Nanobody substitutions against a DnaB-like helicase domain protein

The target is a DNA helicase DnaB-like N-terminal domain-containing protein from Acetobacteraceae.

Target sequence: MSDSGPNRVEQAILGALLMDNRRYPVIEQIITPDHFASRPHRKLYEMIAQCIENGRLADPVTLWRELTSTGILDEYGGPKYMAELIKALPACTPS

Starting nanobody, numbered sequentially along the chain: QLQLVESGGGLVQPGGSLRLSCEASGFTFSSYAMYWYRQAPGKQRELVAFINNEGIIYYADSVKGRFTISRDNAKNTVYLQMNSLRPEDTAIYYCAKRERSGSTSETYWGKGTPVTVSS

Structure prediction before any mutation:
């Protein structure tokens, strides 16, 4: 997908979630996995959702091992792509 | 079998307080985030508050500063302390647990506990 297409909106959603999991309950009310055109983005969203619904924090540290082993983000450069999602937002470092 | 039982609702005047409880059974409570939703007459069910096992808490903007969610894993119970209640807080309040299977997430609801805020 080109940078000018749906990926920018999808990147913003995923970046916001990785920055602040508290946004998941609100986002989930309006977004389903099928709304993501990018399959790697859809799979990342599903992984974030699973983590949060199972009572765990979802961030680049907690997701790294699974993303590495599954290869979900390989075509976007691997798990380090999460840092690019976060950098696209005007926000502080996640804590 | 999974059960969620809310209690503590009732009739209260504006500005009053109520404390809701939800006792859970039939699953490993400490392994799941817990949610409070509410549904006013004629409206869609809306999220009120969320608490996960790692101490992450969310509140809807309409209740921030007035409501406090907490949990006691030893008692398999999640609480919602509601202060400074307003007529627009009138609703049936539900606790909930979510279960995800791939792209599909299911919500398991309690029976609900009605809250009426009226003079």
């Amino acid at each position: 997908m080109s940078d000018s297409g749906p990926n920018r909106v999808e990147q913003a959603i995923l970046g916001a979630l990785l920055m602040d999991n508290r946004r998941y309950p609100v986002i989930e009310q309006i977004i389903t996995p099928d709304h993501f055109a990018s399959r790697p983005h859809r799979k990342l969203y599903e992984m974030i959702a699973q983590c949060i619904e199972n009572g765990r924090l979802a961030d680049p540290v907690t997701l790294w091992r699974e993303l590495t082993s599954t290869g979900i983000l390989d075509e976007y450069g691997g798990p380090k792509y999460m840092a690019e999602l976060i950098k696209a937002l005007p926000a502080c470092t996640p804590s | 079998q999974l059960q969620l039982v809310e209690s503590g609702g009732g009739l209260v005047q504006p500005g009053g307080s109520l404390r809701l409880s939800c006792e859970a059974s039939g699953f490993t409570f400490s392994s799941y985030a817990m949610y409070w939703y509410r549904q006013a007459p004629g409206k869609q069910r809306e999220l009120v508050a969320f608490i996960n096992n790692e101490g992450i808490i969310y509140y809807a903007d309409s209740v921030k500063g007035r409501f406090t969610i907490s949990r006691d894993n030893a008692k398999n119970t999640v609480y919602l302390q509601m202060n400074s209640l307003r007529p627009e807080d009138t609703a049936i309040y539900y606790c909930a647990k979510r279960e995800r299977s791939g792209s599909t997430s299911e919500t398991y609801w309690g029976k609900g506990t009605p809250v009426t805020v009226s003079s």

All structures and binding outcomes here are computed predictions, not measurements.

What does Y58E do in the binder's CDR2?

Result: Predicted affinity falls, and the starting design remains the template. Y58 rests against target V26, whereas the mutant cannot be placed with confidence. A charged carboxylate probably suits this nonpolar spot less than an aromatic ring does.

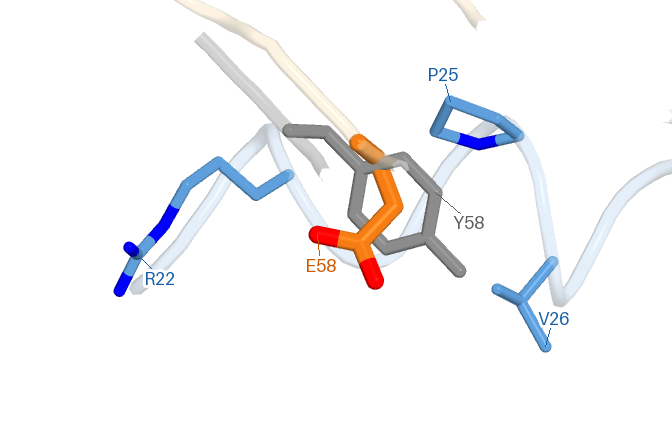
Y58E, with the old side chain gray, the new one orange, and target R22, P25 and V26 blue. Throughout, dashed lines are the polar contacts of just the one model drawn; the text goes by what most predictions agree on, which may be fewer bonds.

How does E54G, in the same loop, fare?

Result: The mutant is predicted to bind better and becomes the template. E54 lies against target R56, while G54 instead forms a hydrogen bond with target G55, backbone to backbone. Binder N52 also gains a hydrogen bond to the backbone of target I52. Glycine may let the loop settle closer.

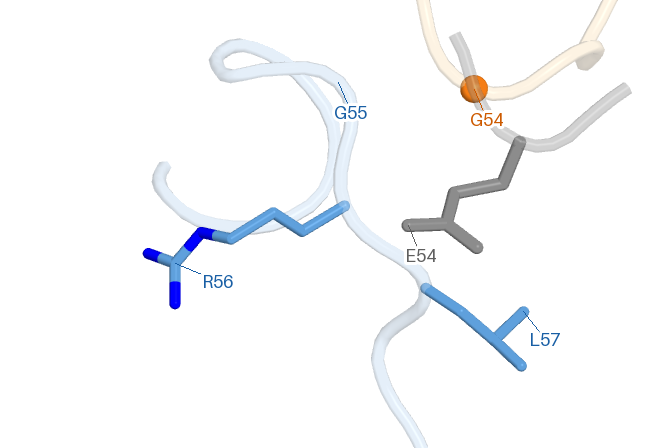
E54G beside target G55, R56 and L57.

What happens with G54F?

Result: Predicted affinity falls sharply. Where glycine bonds to the backbone of target G55, phenylalanine leaves no reliable binding arrangement. Since glycine also outperforms glutamate, this position seems to favor small size or backbone freedom.

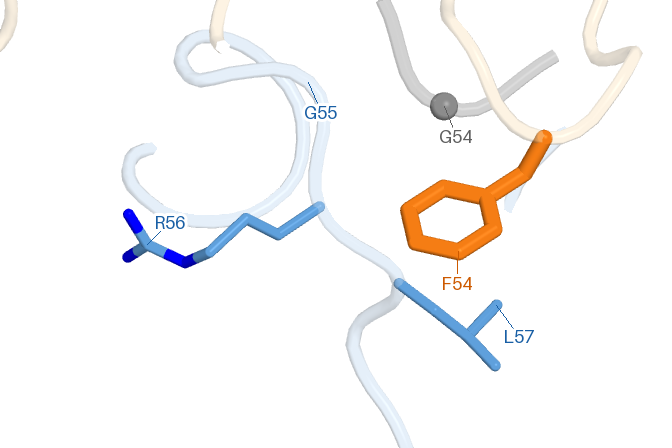
G54F beside target G55, R56 and L57.

What is the effect of I56L in CDR2?

Result: It is computed to be favorable and joins the template. Both side chains touch target N21 and R22. Binder G54 loses its backbone bond to target G55, and binder R98 its salt bridge to target E53, so the contacts do not explain the gain.

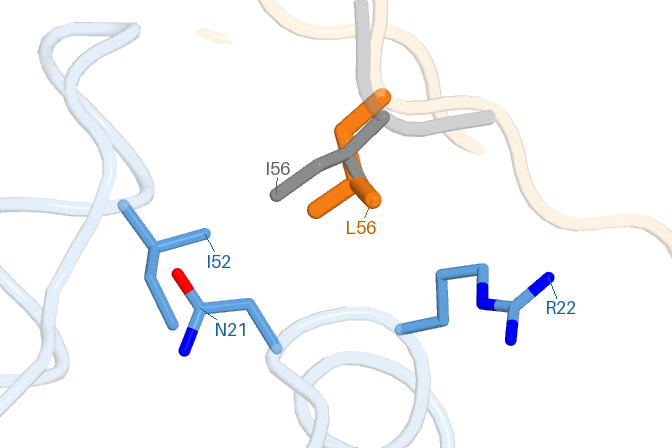
I56L with target N21, R22 and I52.

How does CDR1 respond to A33K?

Result: The mutant is predicted to bind far worse. A33 sits against target E53, and their backbones share a hydrogen bond. With lysine, no dependable placement emerges. Although the target is acidic here, such a close approach probably leaves no room for a long side chain.

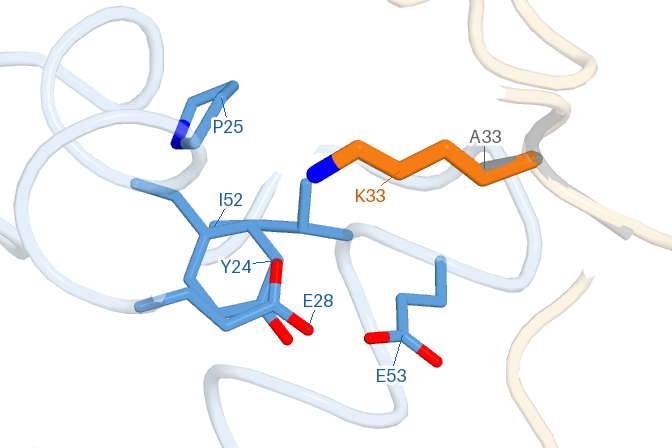
A33K laid onto the template's pose, with target Y24, P25, E28, I52 and E53.

What does Y58W do in CDR2?

Result: Predicted affinity rises, and W58 is carried forward. Tryptophan covers target P25 and V26, as tyrosine does in the preceding template, and its larger ring system may bury this nonpolar patch more fully. Binder R100 loses contact with target Q50.

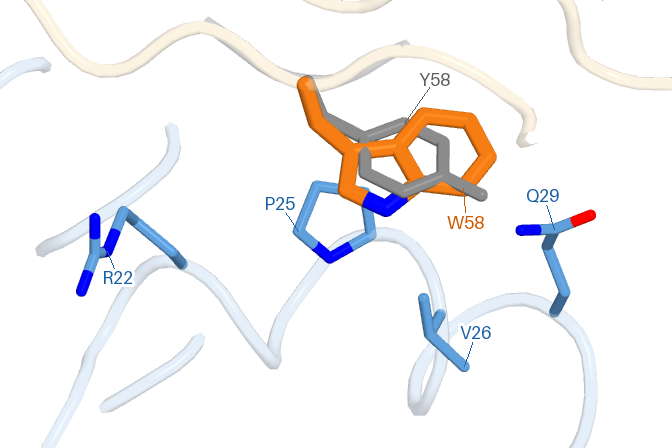
Y58W with target R22, P25, V26 and Q29.

What follows from L56S?

Result: The substitution is predicted to be very harmful. Serine keeps leucine's contact with target R22 but not N21. Binder Y35 also loses its hydrogen bond to target E53, and binder R100 its salt bridge to target E28. Serine is probably too small to fill the site, loosening the wider interface.

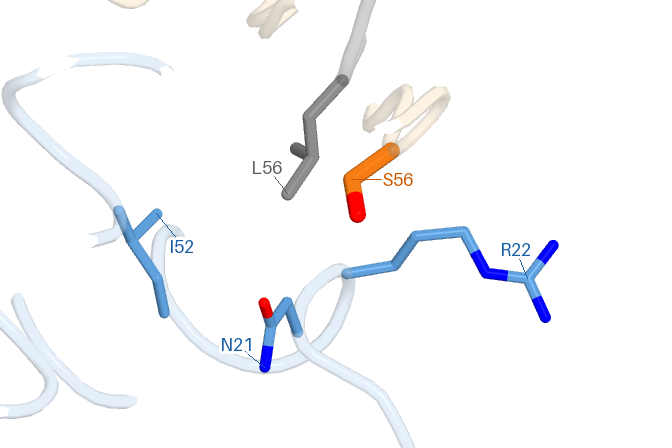
L56S with target N21, R22 and I52.

How does S101R in CDR3 compare with the template?

Result: It is predicted to be harmless but no better, so the template keeps S101. Neither side chain holds a lasting contact with the target, which suggests that the position faces solvent. Neighboring R100 regains contact with target Q50.

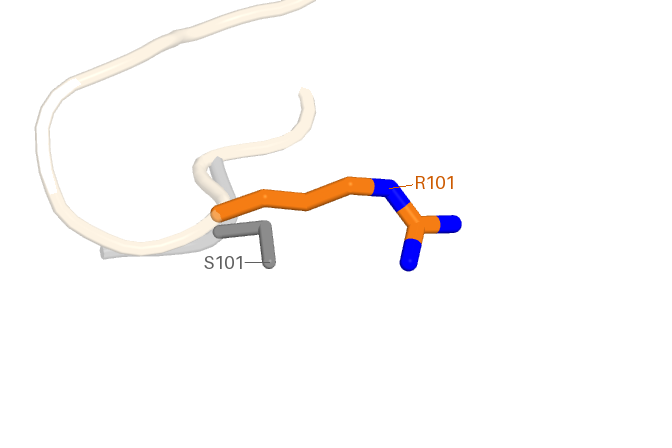
S101R, with no target residue close enough to draw.

What about G102Y, one position along?

Result: The mutant is predicted to bind more weakly. Glycine and tyrosine both merely graze target E46, so the ring adds little. Meanwhile, binder Y35 loses its hydrogen bond and packing with target E28, and binder S103 parts from target P33, perhaps because the loop shifts.

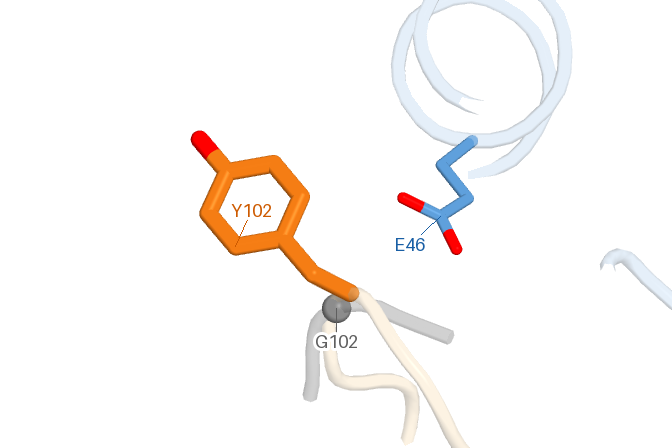
G102Y near target E46.

Back in CDR2, what does L56F do?

Result: It is computed to be strongly unfavorable. Leucine nestles against target N21 and R22, but the phenylalanine mutant has no convincing docked position. Taken with isoleucine and serine, this suggests a site selective for both size and shape.

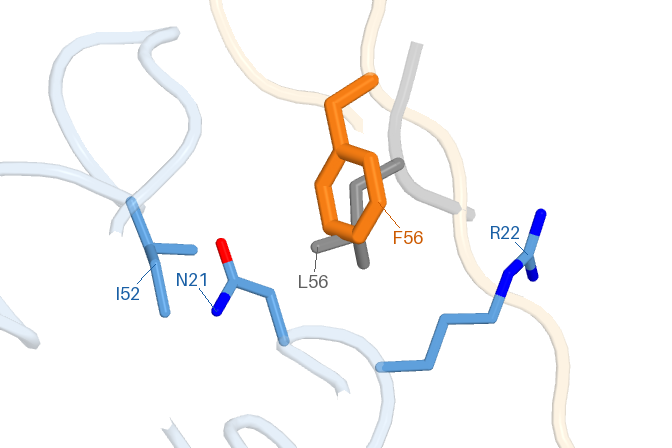
L56F with target N21, R22 and I52.

How does N52L in CDR2 fare?

Result: Predicted affinity falls steeply. Leucine touches target I52 and G55 but cannot make asparagine's hydrogen bond to the I52 backbone. Binder Y35 also loses its hold on target E28 and E53. New contacts, from binder Y32, N53 and R98 to target N54, G55 and E53 respectively, apparently do not compensate.

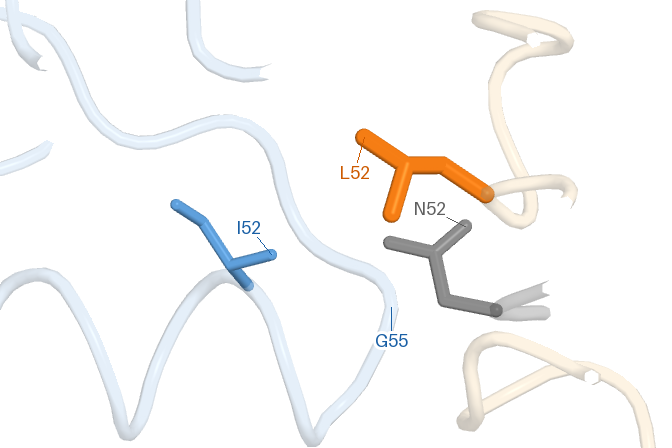
N52L beside target I52 and G55.

What is the effect of G102S in CDR3?

Result: The mutant is predicted to bind much more weakly. Serine, like glycine, only brushes target E46. Binder S103 loses its contact with target P33 and its backbone hydrogen bond to E46, and binder Y35 its bond to target E28. The loop may need glycine's flexibility, though it is unclear why serine costs more than tyrosine.

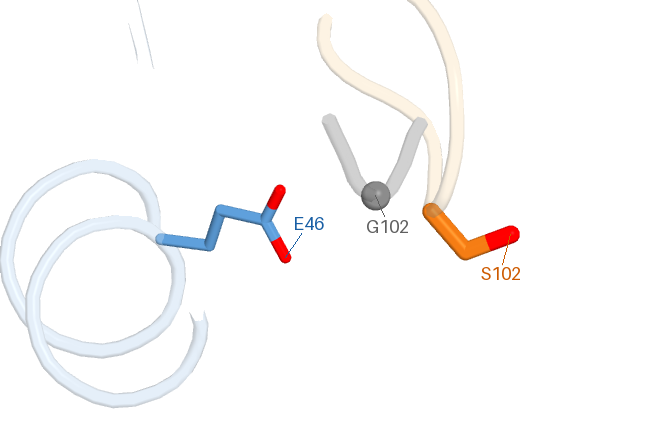
G102S near target E46.

What happens with N52T?

Result: It is predicted to be very harmful. Threonine stays against target G55 but misses the bond to the target I52 backbone. Binder Y35 loses its bond to target E53 and binder R100 its salt bridge to target E28, although binder R98 regains one to E53. As with leucine, the likely loss is asparagine's well-placed amide.

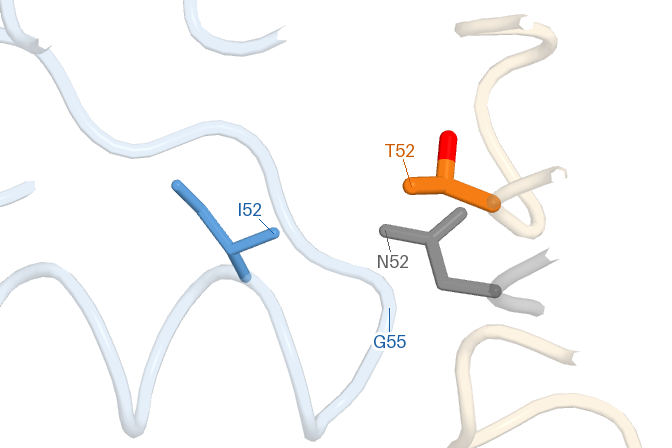
N52T beside target I52 and G55.

What does R98Y do in CDR3?

Result: The mutant is predicted to bind worse. Arginine forms a salt bridge with target E28 and leans on target E53. Tyrosine instead hydrogen-bonds to target E28 and Q29, and binder Y37 also reaches Q29. These neutral bonds seem a poor exchange for positive charge beside the glutamates.

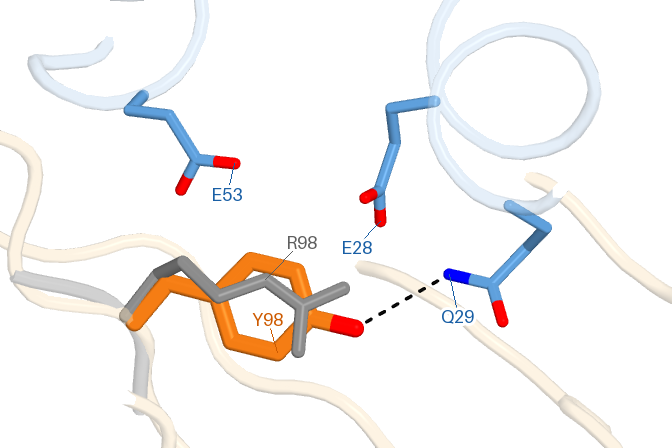
R98Y with target E28, Q29 and E53.

How does W58Q compare with the template?

Result: It is computed to be unfavorable. Glutamine keeps contact with target P25 and hydrogen-bonds to the backbone of target R22, but gives up target V26. Together with the glutamate and tyrosine variants, this suggests that broad aromatic coverage matters more here than an added polar bond.

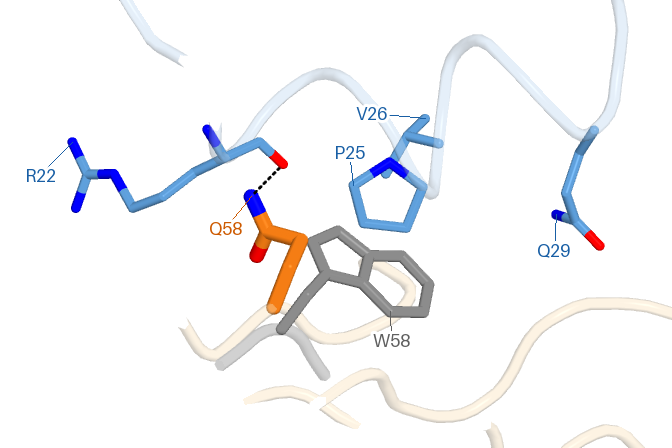
W58Q with target R22, P25, V26 and Q29.

What follows from Y35N in CDR1?

Result: Predicted affinity falls. Y35 lies against target E28 and hydrogen-bonds to both it and target E53, while asparagine makes no persistent contact. It is probably too short to reach them.

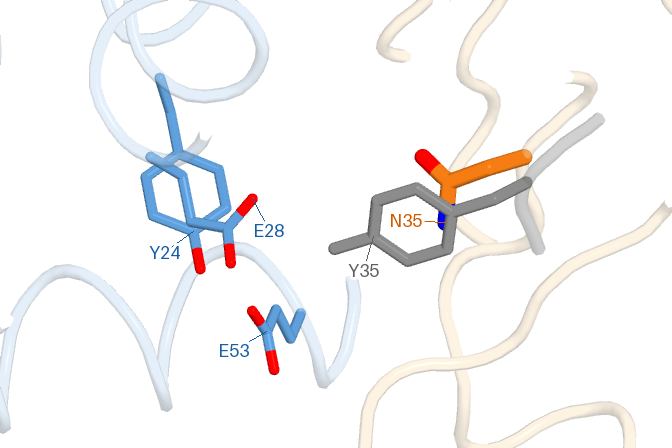
Y35N with target Y24, E28 and E53.

The best design overall carries E54G, I56L and Y58W. It is predicted to bind far more tightly than the start, with moderate confidence in the modelled interface.

Final sequence: QLQLVESGGGLVQPGGSLRLSCEASGFTFSSYAMYWYRQAPGKQRELVAFINNGGLIWYADSVKGRFTISRDNAKNTVYLQMNSLRPEDTAIYYCAKRERSGSTSETYWGKGTPVTVSS

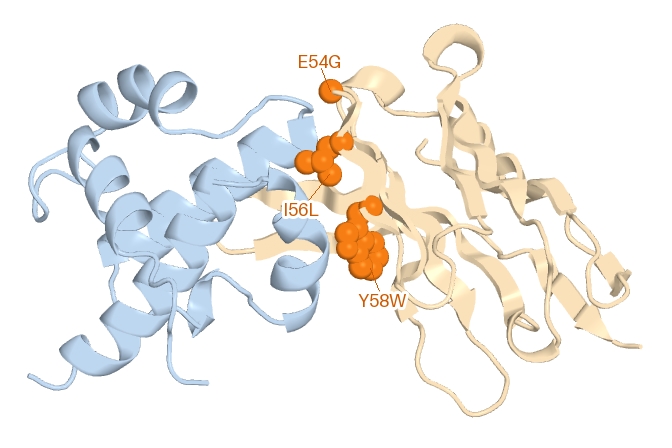
The final complex, with the target pale blue, the binder pale orange and the side chains that differ from the start as orange spheres.

What does this target want from a binder? The predictions favor positive charge and long hydrogen-bonding side chains facing target E28 and E53, supplied by binder R98, R100 and Y35. They also favor a large aromatic at binder position 58 over target P25 and V26, leucine at 56 against target N21 and R22, and asparagine at 52 for the target I52 backbone. Binder L47, F50 and S103 complete the interface, though their roles, like that of R100, rest on modelled contacts alone.

The predictions also favor keeping the binder compact at A33, G54 and G102. They argue against larger side chains at those positions, serine or phenylalanine at 56, nonaromatic polar residues at 58, and giving up the amide of N52, the reach of Y35 or the charge of R98.